Q: The target is a DUF4175 domain-containing protein from Flavobacteriaceae: MKSLLIVLSAIGLLSLNSCKSTFNATETLQVEENRTAIYQEIISNPVQLTNFLSEVQKSEEAKKILMKVHMEQMESGNMKMMMEKNPEMKEKMQSHFQMMMEKNPEMMQKMQSKVLNKMMESEKGREMLMDEIHNNKMMTNQMKTKMMQMMNENPEMMKEMMQKMMEKNPEMKEKMKEKMKNKGQ

The starting design is a 69-residue minibinder: DDDDLLEVFKDMLSDDDDGDEDLRKFLEVALEDGLPEFREAAREVPSPRVFFKLLLKSGSISILIFFFS

How does it sit on the target?

A: Its five helices lay nonpolar side chains against the target's methionine-rich helices, while several acidic residues pair with target lysines. All structures and outcomes here are computed, not measured.

Q: Binder F9 rests against target M151, M162 and M176. Is predicted binding diminished in the F9K variant?

A: No, it is essentially undiminished, and the parent sequence, the best design so far, stays. K9 keeps only target M151. The pose shifts, which may absorb the loss.

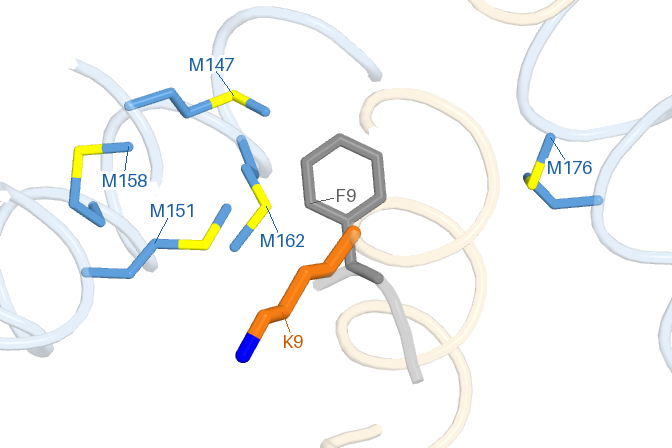
F9K near target M151, M162 and M176, with the old side chain gray, the new one orange and target residues blue. Dashes in these pictures mark polar contacts in a single prediction; some don't hold up in repeat predictions, and the text doesn't count them.

Q: Consider D15P/E32Y/A42L. Binder D15 and A42 only graze the target, while E32 touches its R126 and pairs with its K168. Does this raise, lower or preserve predicted binding?

A: Lowers it sharply. P15 remains peripheral, Y32 keeps target R126 but loses the salt bridge, and L42 meets target M120 and M143. Lost charge pairing, crowding or a stiffer loop could each contribute.

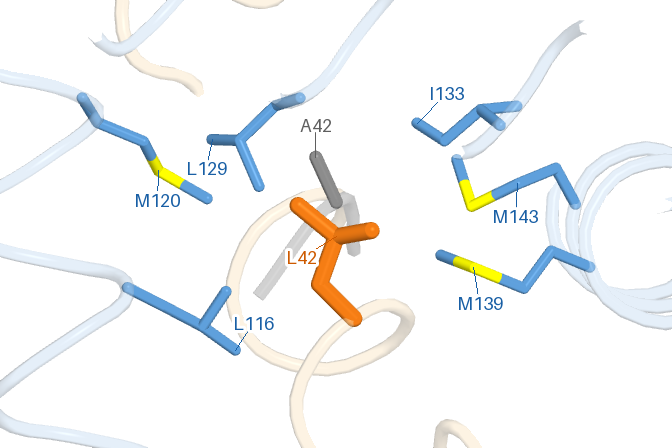
A42L among target L116, M120, L129 and M143.

Q: Binder I61 lies against target M74 and E75. After I61Y, how well is it expected to bind?

A: About as well as before. Y61 touches the same pair, so the ring seems tolerated without adding anything.

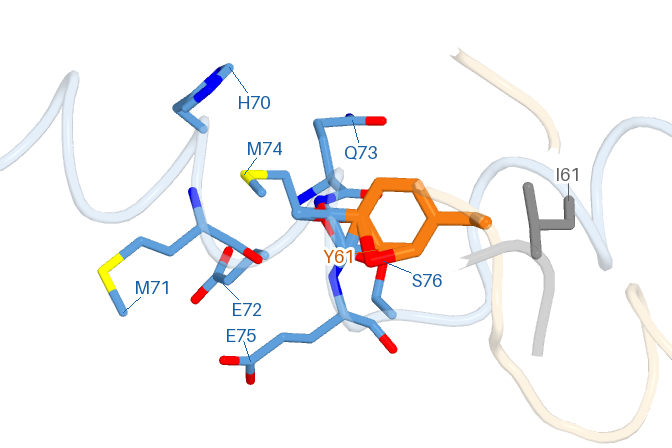
I61Y beside target M74 and E75.

Q: Binder F26, in helix 2, nestles among target M147, M158, M161, M162 and M165. Is F26H predicted to be a stronger binder?

A: No, a far weaker one. H26 loses all five and touches target M172 instead. Flexible methionines mould well around phenylalanine, and the smaller, polar histidine probably suits them poorly.

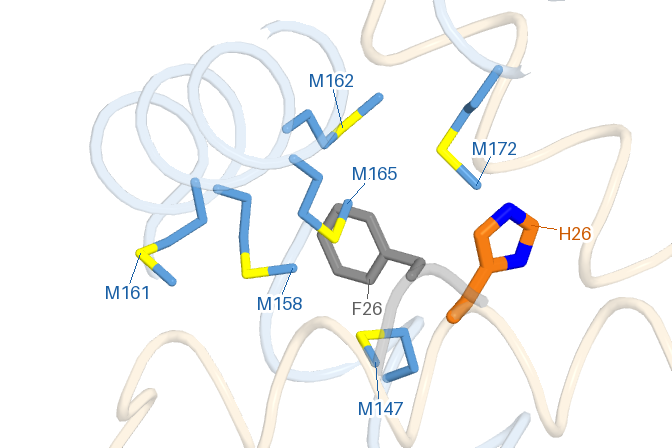
F26H with target M147, M158, M161, M162, M165 and M172.

Q: Binder V45, in helix 3, contacts target M139, Q142, M143 and K146. Is V45E better, worse or the same as the parent sequence?

A: Worse, by prediction. E45 only brushes target M139 and Q142. Burying a charge beside methionines is likely unfavorable, even with a lysine nearby.

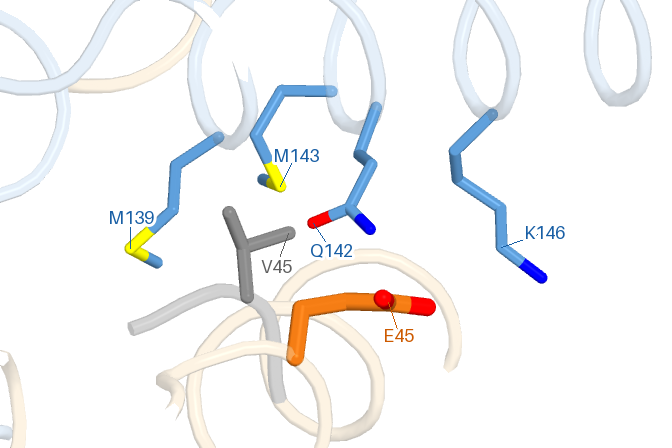
V45E with target M139, Q142, M143 and K146.

Q: Binder L13 touches target M148, and its backbone hydrogen-bonds to target K144. Does L13A diminish predicted binding?

A: No, it holds about level. A13 gives up the packing but keeps the hydrogen bond, which needs no long side chain. Additional methionine contacts from binder F9 may compensate.

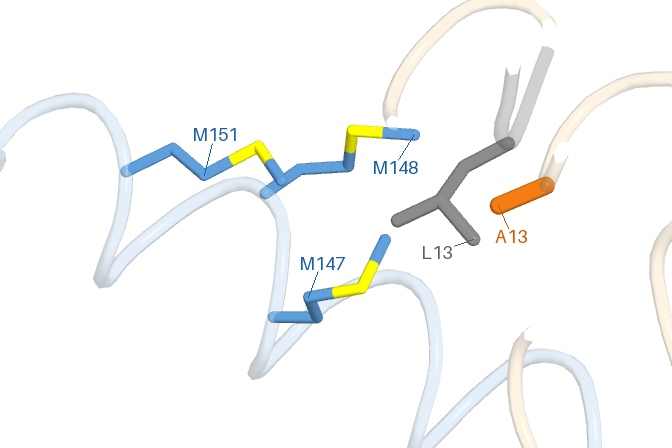
L13A near target M147, M148 and M151.

Q: Consider L54W, in helix 4, where leucine fits against target M119, M128, L129 and E132. Does it raise, lower or preserve modelled binding?

A: Lowers it. W54 retains only the two methionines, suggesting that tryptophan is too bulky to sit as leucine does.

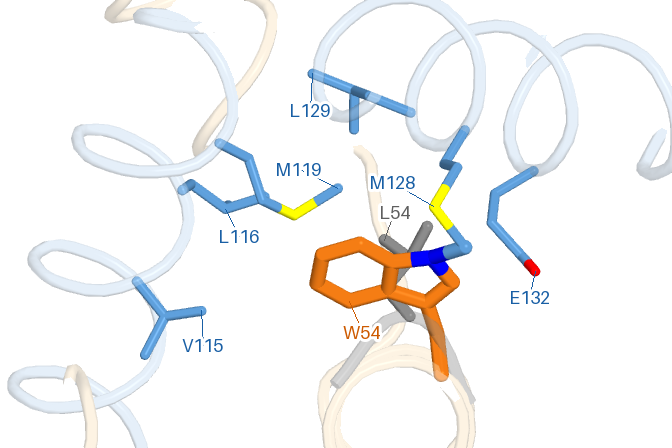
L54W among target M119, M128, L129 and E132.

Q: Binder E32 touches target R126 and pairs with target K168. After E32Y alone, how well is the design expected to bind?

A: Less well than before. Y32 hardly reaches either residue. Losing an acid between two basic side chains may be the cost, though binder D33 picks up the pairing with target K168, so that bridge is an incomplete explanation.

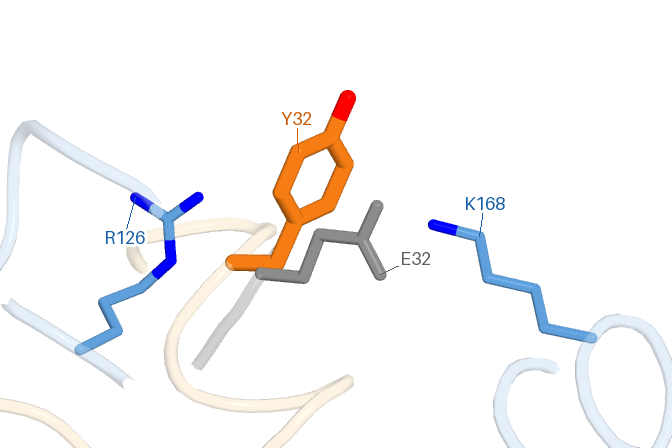
E32Y with target R126 and K168.

Q: Binder E7 and S47 skim target K183 and M139, respectively, while L56 leans on target K90 and Q94. Is E7S/S47R/L56Y predicted to bind more strongly?

A: No, more weakly. S7 hydrogen-bonds to target K183, R47 meets target M138, and Y56 turns to target K80 and M83. Binder K10 and L13 lose target M148, which may matter, but no single change can be blamed.

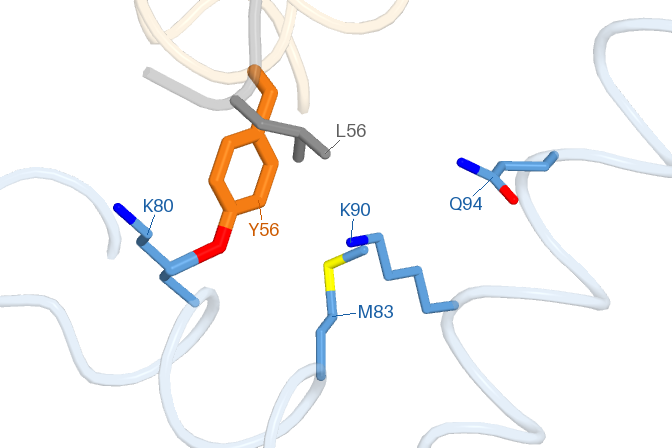
L56Y with target K80, M83, K90 and Q94.

Q: Binder A41, in helix 3, sits against target M143 and K146. Is A41L better, worse or the same as the parent sequence?

A: It is predicted to be worse. L41 keeps both partners and adds target M150, so its own contacts don't explain the result. The extra bulk may disturb neighboring packing.

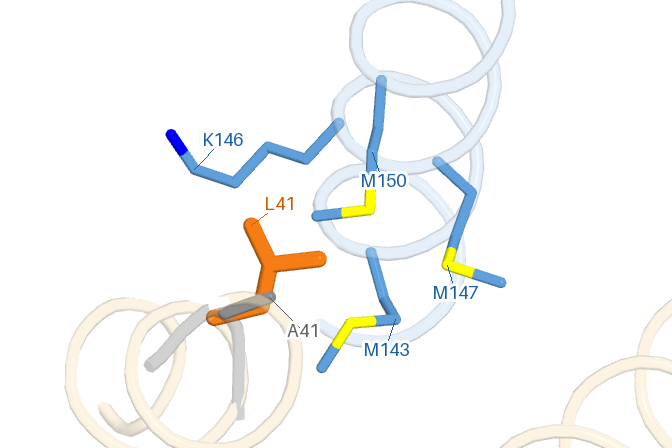
A41L beside target M143, K146 and M150.

Q: Back at binder I61, which touches target M74 and E75, is predicted binding diminished by I61V?

A: No, it is about unchanged. V61 keeps only target M74. With tyrosine also tolerated, size appears to matter little here.

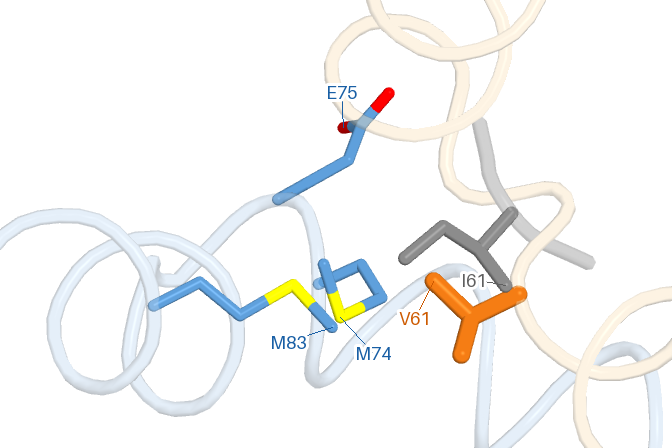
I61V near target M74 and E75.

Q: Consider F68W, in helix 5, where phenylalanine contacts target K68, M71, M107 and M111. Does it raise, lower or preserve computed binding?

A: Roughly preserves it, although W68 has no consistent target partner and binder E32 loses its salt bridge. The contacts don't explain this; perhaps the remaining interface suffices.

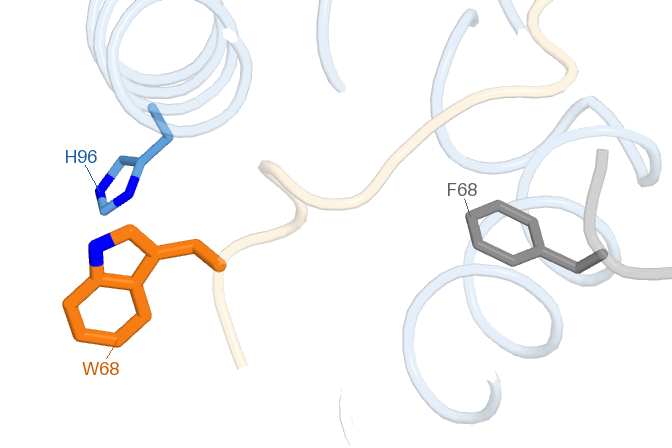
F68W with target H96, the old binder overlaid on the new pose.

Q: Binder L35, in the loop between helices 2 and 3, touches target M157 and M161. After L35N, how well is the design expected to bind?

A: Better than before, and this variant becomes the parent sequence. N35 keeps only target M161, while binder F9 and L13 gain target M147 and binder L23 gains target K144. Asparagine often suits turns and may let the helices settle more favorably.

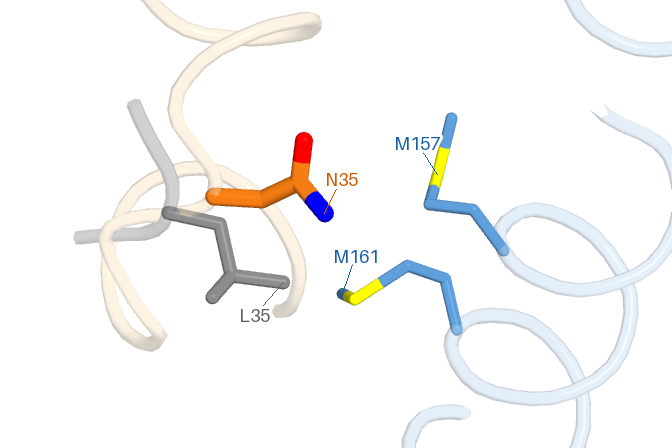
L35N beside target M157 and M161.

Q: Binder F38, in helix 3, is surrounded by target M147, M150, M157, M158 and M161. Does adding F38V give a stronger predicted binder?

A: No, a much weaker one. V38 reaches only target M161. Valine probably cannot fill the space the ring occupies, and in this variant nothing appears to make up for it.

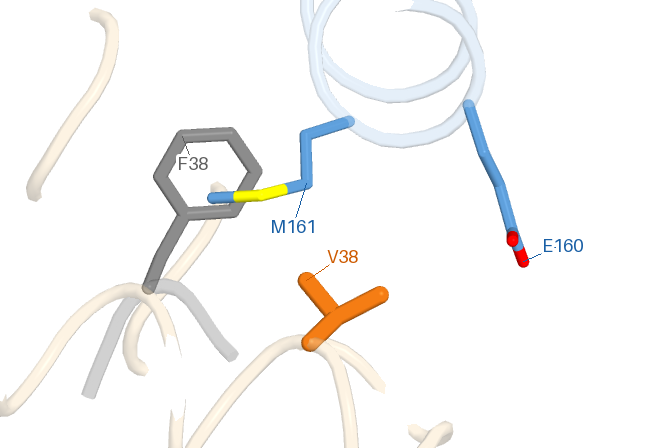
F38V with target E160 and M161, the old binder overlaid on the new pose.

Q: Binder R43 contacts target S113, L116, N117 and M120, with a backbone hydrogen bond to target Q112. Binder L56 now touches target M83, and F67 target M111. Is R43A/L56E/F67A better, worse or the same as the parent sequence?

A: Better in the prediction, so all three changes carry forward. A43 keeps target Q112 and L116, E56 grazes target K90 and Q94, and A67 keeps target M111 while adding a backbone hydrogen bond to target K114. Binder K25 also pairs with target E171, and binder E40 hydrogen-bonds to target S113. Less bulk and more negative charge may suit this lysine-rich target, but the contributions cannot be separated.

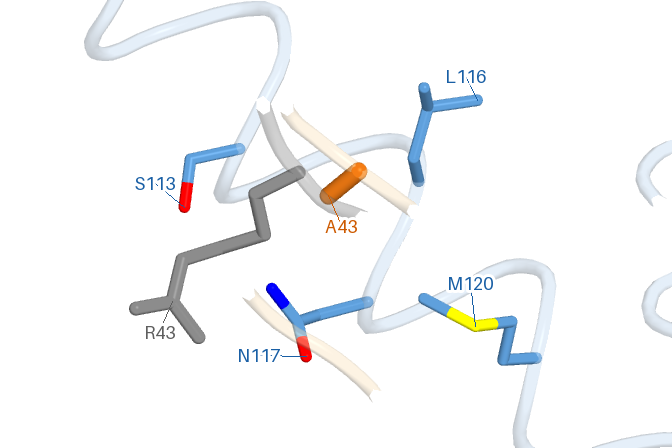
R43A with target S113, L116, N117 and M120.

Q: Binder D4 skims target M180, E37 touches target M157, and F38 still occupies its methionine cluster. Is predicted binding diminished in D4E/E37K/F38V?

A: No, it is about the same, and the parent sequence stays. E4 remains peripheral, K37 touches target N154 and M157, and V38 only brushes target M143, M147 and M150. The contacts don't explain why valine is tolerated here; the accompanying changes or the newer parent sequence may compensate.

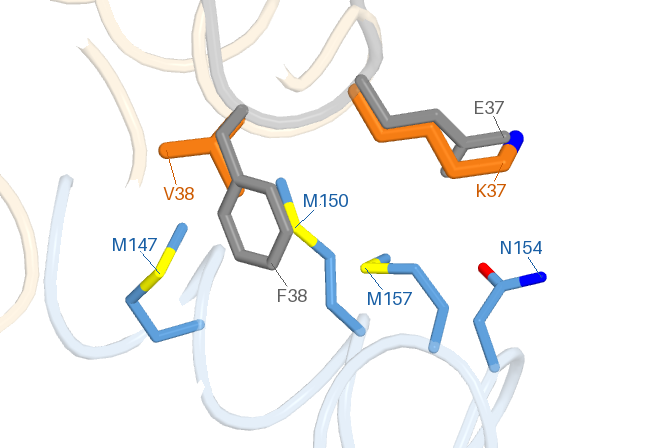
E37K/F38V with target M147, M150, N154 and M157, the old binder overlaid on the new pose.

Q: Which design comes out best overall?

A: L35N/R43A/L56E/F67A, predicted to bind far better than the start, with a confidently modelled interface: DDDDLLEVFKDMLSDDDDGDEDLRKFLEVALEDGNPEFREAAAEVPSPRVFFKLLEKSGSISILIFAFS

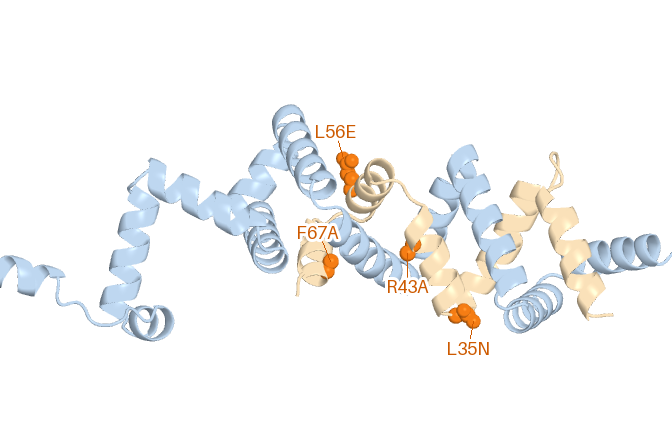
The whole final complex, with the target pale blue, the binder pale orange and the L35N/R43A/L56E/F67A side chains as orange spheres.

Q: What does this target want from a binder?

A: The predictions favor well-fitted nonpolar side chains against its methionines: aromatic F26, compact V45 and medium-sized L54 on the binder. F38 is also worth keeping, although the cost of replacing it depends on the surrounding sequence. Around this core, binder D3, D18, D20, D22, D33 and E44 pair with target lysines, though none is tested by substitution. Glutamate is preferred to tyrosine at binder position 32, even though its salt bridge is absent from the best design.

They also favor asparagine at binder position 35 and the combination of A43, E56 and A67, while positions 9, 13, 61 and 68 tolerate the changes tried without benefit. They argue against polar or charged replacements at 26 and 45, extra bulk at 41 and 54, and assuming that a side chain with more contacts makes a better design.